# Mutating a minibinder against a Holdemania PTS IIB component

The target is the PTS system sorbose subfamily IIB component from Holdemania, possibly a single domain of it: MIRQVSVDDRLLHGQVAFYWTSYYNLDMILVLNDEAANDEFTKMILGLAKPREVRLQIAEVEAGFEIVRRQLESPDNVLIIVGSLFDANQVLEHFRELKTLNLGGLRMRPNGKVLNERTALTSEDIAICRRLLERKITITVRHSPEVAESLLTESVLKQL

The starting design is a 63-residue minibinder: GVDLDEVFERFREEAPDDDPEFVEEVEKAFREVFEEFVRIHKRDYTREEVYKRLKKFYDFMQP

In silico complex, binder last:
């Protein structure tokens, strides 16, 4: 079962992996990111954040679709992490049964609009979010289970 | 190879004013991780390649 699809431009870091693992009782974390899948140093440091009893798999986005398909039919509890809204949109376009997306963190980029302390959205990000909302996908904003969940709505996007 | 202390000095000079204790912790951890990485992969890295990896590692270590 896919428990969450999350956008985090640091992918897997700090204590956040341990909090989500406990919250969802995760069996697996699946990182879908082309750069990370092809960089042995990045794979090594992401492995340092892996909770001891959780499987970590890192794959390119498109190649990872087969893994996602298998995990949709599995009893395993899976967290999917992507590094951008562009990649999140590709996953959600391919797997229409997925109806939620979480924004875990996106740092400021040139001309970004601040959403909160951990998340800023570019014009391209905002356009993707609008398209996802039009598809009735629920977008949450939550960097860890320790904080209250909030929703990203069209009203919020208009105020950016 | 590359002198990591020179890379750390550049990082401190070009990076924002972060907590010095946290920066020191990151640099110590990076040295251990990166030296093991170089030992395994057995290639030379330029100062820029090391600096890019340090920045990524720093981002990874942020709370």
């Amino acid at each position: 079962m896919i428990r969450q699809v999350s956008v985090d431009d640091r992918l897997l870091h700090g204590q956040v992996a341990f909090y989500w693992t406990s919250y969802y009782n995760l069996d697996m974390i699946l990182v879908l990111n082309d750069e990370a899948a092809n960089d042995e140093f990045t794979k090594m440091i992401l492995g340092l954040a892996k909770p001891r009893e959780v499987r970590l798999q890192i794959a390119e986005v498109e190649a990872g679709f087969e893994i996602v398909r298998r995990q949709l039919e599995s009893p395993d509890n899976v967290l999917i992490i992507v590094g951008s809204l562009f990649d999140a949109n590709q996953v959600l376009e391919h797997f229409r049964e997925l109806k939620t997306l979480n924004l875990g963190g996106l740092r400021m980029r040139p001309n970004g609009k601040v959403l909160n302390e951990r998340t800023a959205l570019t014009s391209e990000d905002i356009a993707i979010c609008r398209r996802l909302l039009e598809r009735k996908i629920t977008i949450t904003v939550r960097h860890s289970p320790e904080v209250a969940e909030s929703l990203l709505t069209e009203s919020v996007l208009k105020q950016l | 190879g590359v002198d990591l202390d020179e890379v750390f000095e550049r990082f401190r000079e070009e990076a924002p004013d972060d907590d010095p204790e946290f920066v020191e912790e990151v640099e110590k951890a990076f040295r251990e991780v990166f030296e093991e990485f170089v030992r395994i992969h057995k290639r030379d890295y330029t100062r820029e390649e090391v600096y890019k990896r340090l920045k990524k590692f720093y981002d990874f270590m942020q709370p």

The site centres on a helical stretch of the target that displays the hydrophobic residues Phe41, Met44, Ile45, Leu48 and Ala49, with the acidic Asp39 and Glu40 at one end. Nearby target loops add Arg10, Leu12, His13 and Arg107.

The starting binder meets this surface with Phe30, Val33, Phe37 and His41 from helix 2, with Arg53, Lys56, Phe57, Asp59 and Phe60 from helix 3, and with the backbone of its last two residues. Each variant is built on, and compared with, the current lead, meaning the best design so far. All structures and changes in binding are computational predictions, and none has been confirmed by measurement.

1. The binder bearing E48D/Q62E is predicted to engage the target about as tightly as the starting design does. Binder position 48, in helix 3, has no lasting contact as either Glu or Asp. Position 62, in the terminal loop, hydrogen-bonds to target Arg10 through its backbone, which Gln and Glu can do equally well. The starting design remains the current lead.

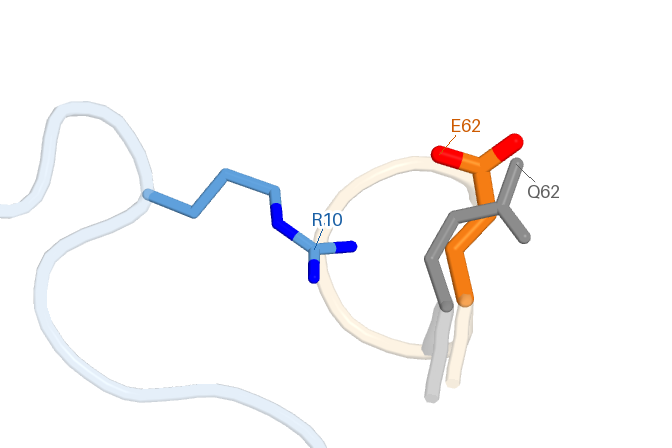
Q62E is shown beside target Arg10, with the old side chain in gray, the new one in orange and the target in blue. Each close-up shows one of several predicted models, with close polar atoms joined by dashes; the text counts only contacts that most of the models share.

2. For the V33F/F60Q variant, the modelled interface binds about the same. In helix 2, Val33 touches only target Met44, whereas Phe33 also reaches Phe41, Ile45 and Leu48. In helix 3, Phe60 lies against target Leu12, His13, Ile45, Leu48 and Ala49; Gln60 rests on Arg10 and Ile45 and hydrogen-bonds to the backbone of Arg10 and Leu12. Binder Phe30, Lys56 and Phe57 each lose a contact. Gains and losses may cancel, and neither mutation is kept.

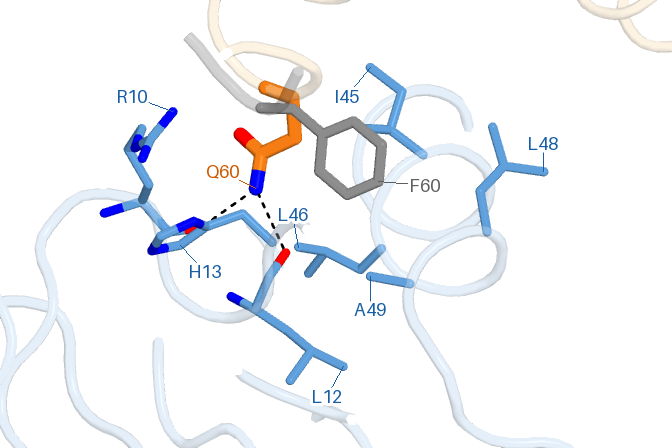
F60Q is shown among target Arg10, Leu12, His13, Ile45, Leu48 and Ala49.

3. Against the target, F34W/F37V is predicted to make a far worse binder. Both positions lie in helix 2. Trp34 settles against target Phe41, which Phe34 only grazes, while Val37 keeps the contacts of Phe37 with target Phe41 and Met44 but no longer reaches Glu40. Valine offers less surface and suits a helix poorly, and tryptophan may crowd its neighbours, so either could be responsible. The pair is dropped.

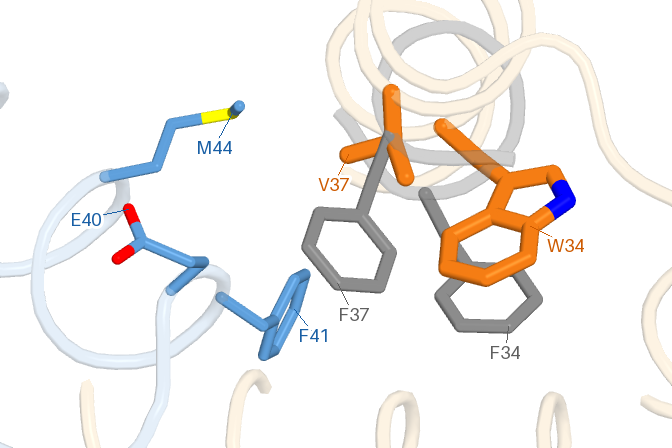
F34W/F37V is shown with target Glu40, Phe41 and Met44.

4. With F30M/F60M introduced, the computed affinity falls. Binder Met30 loses the contact that Phe30 makes with target Phe41, although binder Val33 now touches that ring. Met60 still meets target Leu12, His13 and Ile45 but gives up Leu48 and Ala49. Flexible chains may cover this surface less well than flat rings, even when both are hydrophobic. The current lead is unchanged.

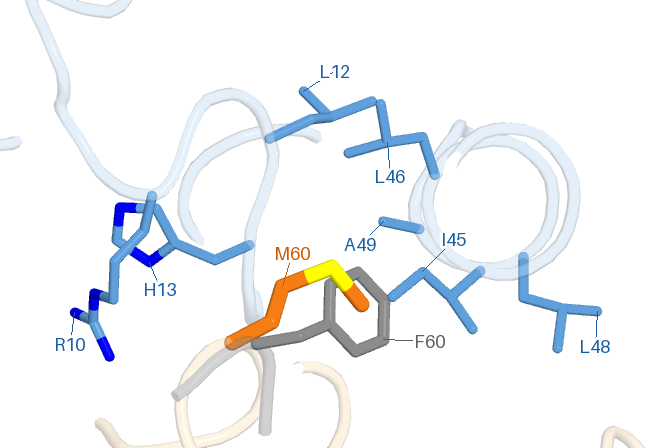
F60M is shown with target Leu12, His13, Ile45, Leu48 and Ala49.

5. Predicted binding with R53N/Q62E improves greatly. Asn53 in helix 3 leans on target Phe41 as Arg53 does, and Glu62 keeps the backbone hydrogen bond to target Arg10. Binder Lys56 actually loses its contacts with target Glu35, Thr42 and Ile45, so the contact changes do not explain the gain. A shorter residue 53 may fit more easily, and an acidic tail may suit the target's nearby arginines. Q62E brings no gain alongside E48D in variant 1, but neither mutation is tested alone. Both are carried forward as the current lead.

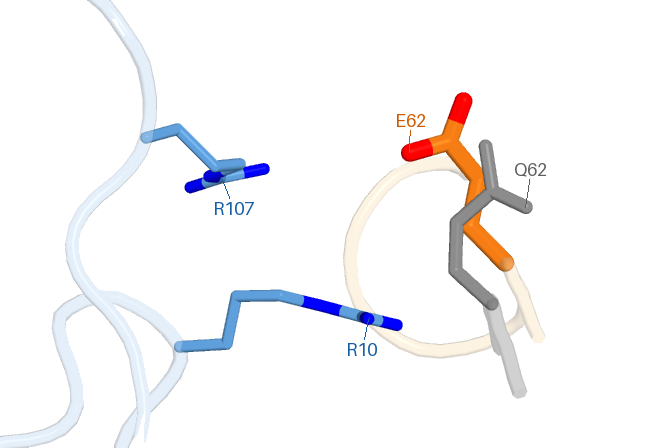
Q62E is shown with target Arg10 and Arg107.

6. F37L/F60V appears highly detrimental to modelled binding. Binder Leu37 stays on target Phe41 and Met44 but loses Glu40. In the current lead, Phe60 covers target His13, Ile45, Leu48 and Ala49; Val60 retains only Ile45 and adds a main-chain hydrogen bond with target Gly14. Binder Val33 and Glu36 also part from target Leu48 and Met44, respectively. Shrinking two aromatic residues probably removes more packing than one hydrogen bond can repay, and the variant is set aside.

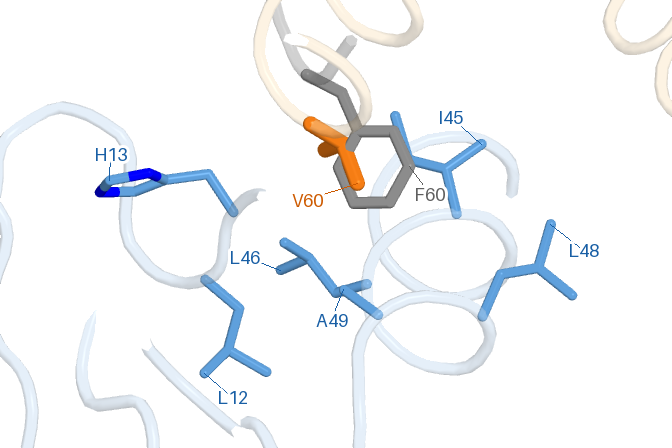
F60V is shown facing target Leu12, His13, Ile45, Leu48 and Ala49.

7. The binder bearing F60E is expected to engage the target far less tightly than the current lead does. Glu60 touches only target His13, leaving Ile45, Leu48 and Ala49 without their aromatic partner. The likely cost is twofold: hydrophobic packing is lost, and a carboxylate that prefers water sits beside a nonpolar patch. The binder keeps Phe60.

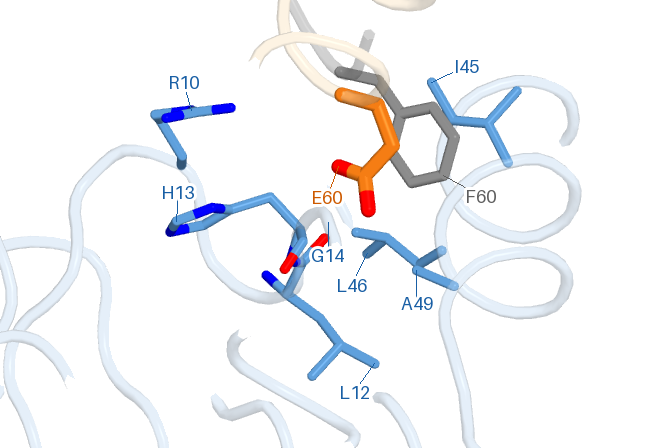
F60E is shown near target Arg10, Leu12, His13, Gly14, Ile45 and Ala49.

8. For the F30V/N53Y variant, the interface is predicted to bind far worse. Binder Phe30 and Asn53 both touch target Phe41 in the current lead, but the variant cannot be placed reliably on the target, so its contacts are unknown. Shrinking one neighbour of that ring while enlarging another may spoil the fit or disturb the binder's own helices. Neither mutation is retained.

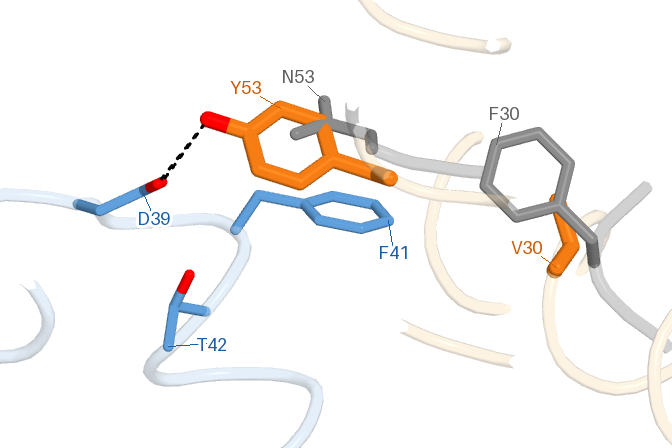
F30V/N53Y is shown with target Asp39, Phe41 and Thr42.

9. Against the target, K28R makes for an essentially unchanged binder in the prediction. Neither Lys nor Arg at this helix 2 position forms a persistent contact with the target. A swap that preserves charge outside the interface has little obvious means of altering binding, and the current lead stands.

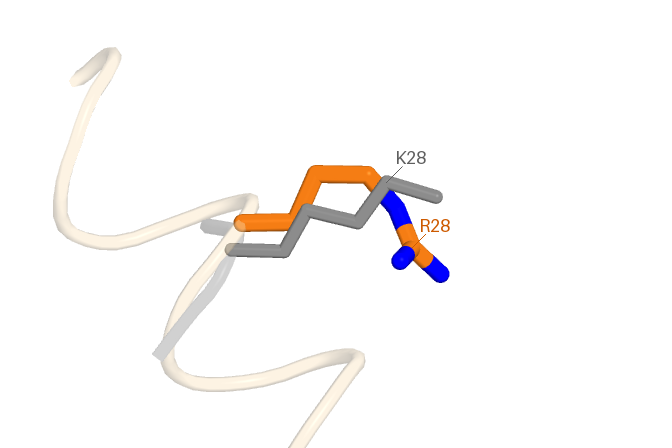
K28R is shown with no target residue close enough to be drawn.

10. With F60Q introduced alone, the predicted affinity falls. Gln60 keeps target His13 and Ile45 but loses Leu48 and Ala49. The drop is smaller than with Glu60, plausibly because the amide is uncharged and still reaches Ile45. The same mutation is tolerated in variant 2, where Phe33 may compensate, though that variant has a different parent. Phe60 stays.

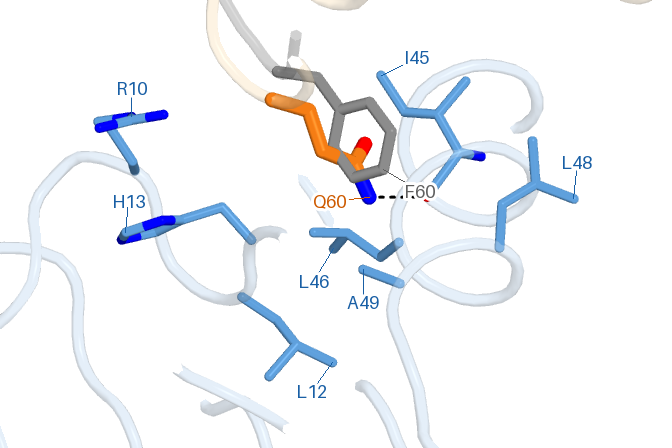
F60Q is shown against target Leu12, His13, Ile45, Leu48 and Ala49.

11. Computed binding with A29E/N53D holds. Position 29 in helix 2 makes no stable target contact before or after. Binder Asp53 rests on target Phe41 as Asn53 does, but brings a negative charge close to target Asp39. Any repulsion seems small or offset, and the similar shapes of Asp and Asn may matter more. The variant is not adopted.

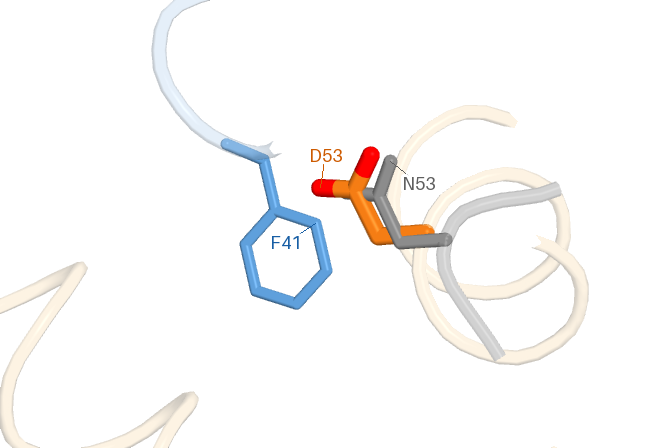
N53D is shown next to target Phe41.

12. F57Y appears inconsequential for predicted binding. Tyr57 in helix 3 lies against target Phe41 and Ile45 just as Phe57 does, and binder Val33 picks up a contact with Phe41. The shared ring presumably does the work, with the hydroxyl tolerated but adding little. The current lead keeps Phe57.

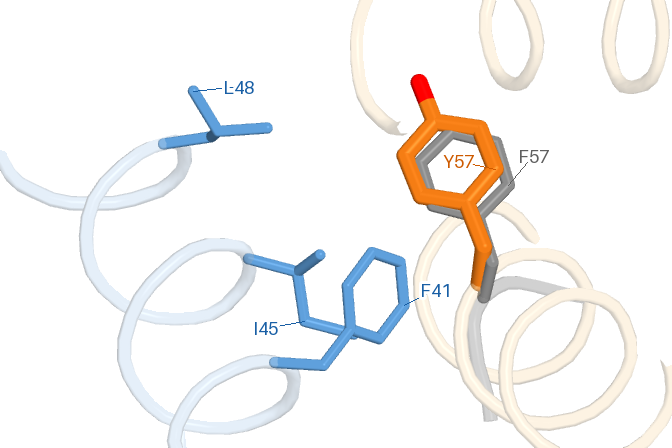
F57Y is shown with target Phe41, Ile45 and Leu48.

13. The binder bearing F60Y is modelled to engage the target less tightly than the current lead does. Tyr60 touches target His13 and Ala49 and gains a hydrogen bond to the Ala49 backbone, but loses Ile45 and Leu48. Accommodating the hydroxyl may pull the ring off those hydrophobic side chains. A substitution tolerated at binder position 57 thus carries a cost at 60, and it is discarded.

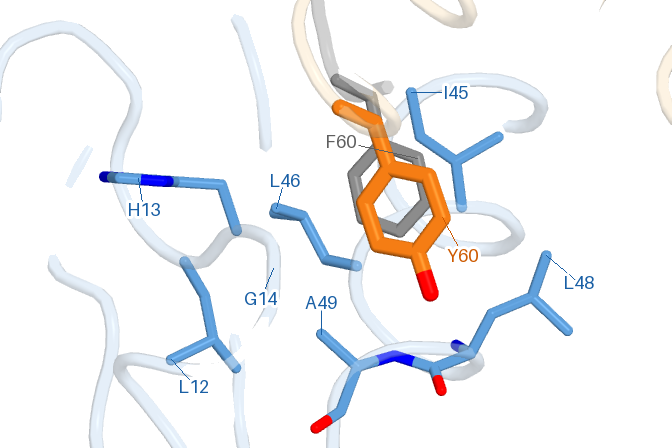
F60Y is shown among target His13, Gly14, Ile45, Leu48 and Ala49.

14. For the F57K variant, the computed interface binds far worse. Where Phe57 covers target Phe41 and Ile45, Lys57 merely brushes Ile45. Binder Phe60 also slips off target Leu48, while Val33 gains a contact with target Phe41. Read alongside variant 12, this suggests that position 57 needs a broad nonpolar face, which a flexible, charged chain cannot supply. The mutation is not kept.

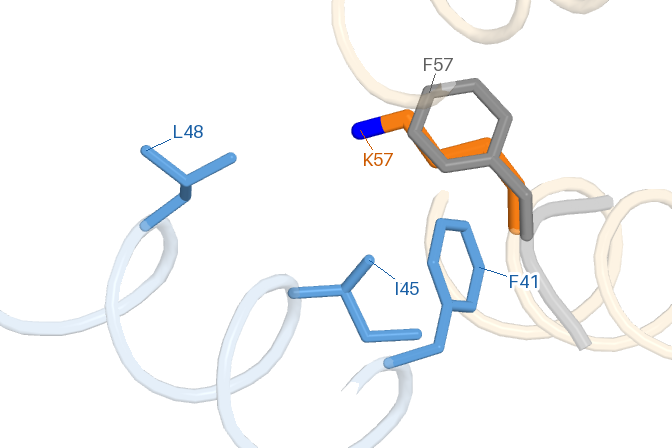
F57K is shown beside target Phe41, Ile45 and Leu48.

15. Against the target, H41M is predicted to make a better binder. At this helix 2 position, both His41 and Met41 rest on target Glu40, so the contacts alone do not account for the difference. Methionine may lie more snugly along the nonpolar stem of the glutamate, and it generally favors a helix more than histidine does. H41M joins R53N/Q62E in the current lead.

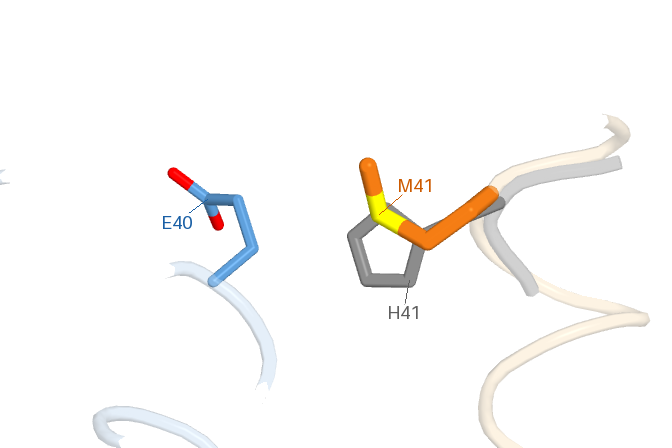
H41M is shown with target Glu40.

16. With V33L introduced, the modelled affinity holds steady. Binder Val33 touches target Leu48, whereas Leu33 touches target Phe41 and Met44 instead. This looks like an even trade of hydrophobic contacts along the same target helix, and Val33 remains.

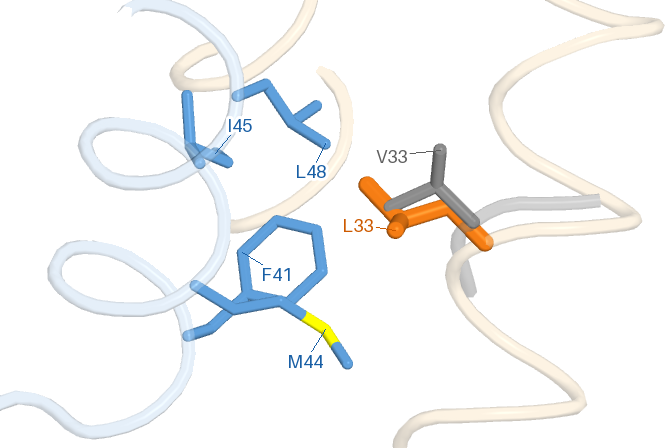
V33L is shown with target Phe41, Met44, Ile45 and Leu48.

The best design overall carries H41M/R53N/Q62E. Its interface is modelled with confidence, and it is predicted to bind far better than the starting design.

Its sequence is: GVDLDEVFERFREEAPDDDPEFVEEVEKAFREVFEEFVRIMKRDYTREEVYKNLKKFYDFMEP

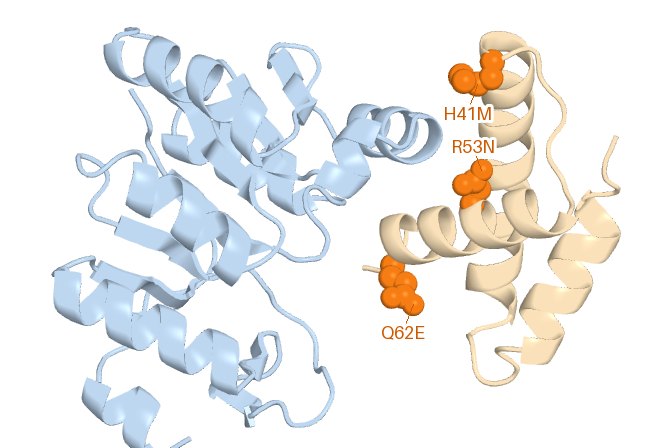
The whole final complex is shown with the target in pale blue, the binder in pale orange and the side chains that differ from the start as orange spheres.

For this target, the predictions favor aromatic rings over the hydrophobic stretch from Phe41 to Ala49. Binder position 60, which finally covers target Ile45, Leu48 and Ala49, does best with Phe: Tyr and Gln each score worse alone, and Glu far worse. Position 57 accepts Phe or Tyr against target Phe41 and Ile45, but not Lys. Binder Phe30 and Phe37 also seem worth keeping, although they are only ever replaced alongside another mutation.

Around these rings, the predictions favor Met over His at binder position 41, and Asn53 together with Glu62. Binder Lys56 and Asp59 form salt bridges with target Asp39 and Arg107, respectively, and the backbone at positions 59, 62 and 63 hydrogen-bonds to target Arg10, though no variant isolates the value of these links. Binder position 33 takes Val or Leu, and the variants touching positions 28, 29 and 48 change little. The main things to avoid are shrinking the aromatic residues, putting a charge in their place, and trading their packing for a hydrogen bond.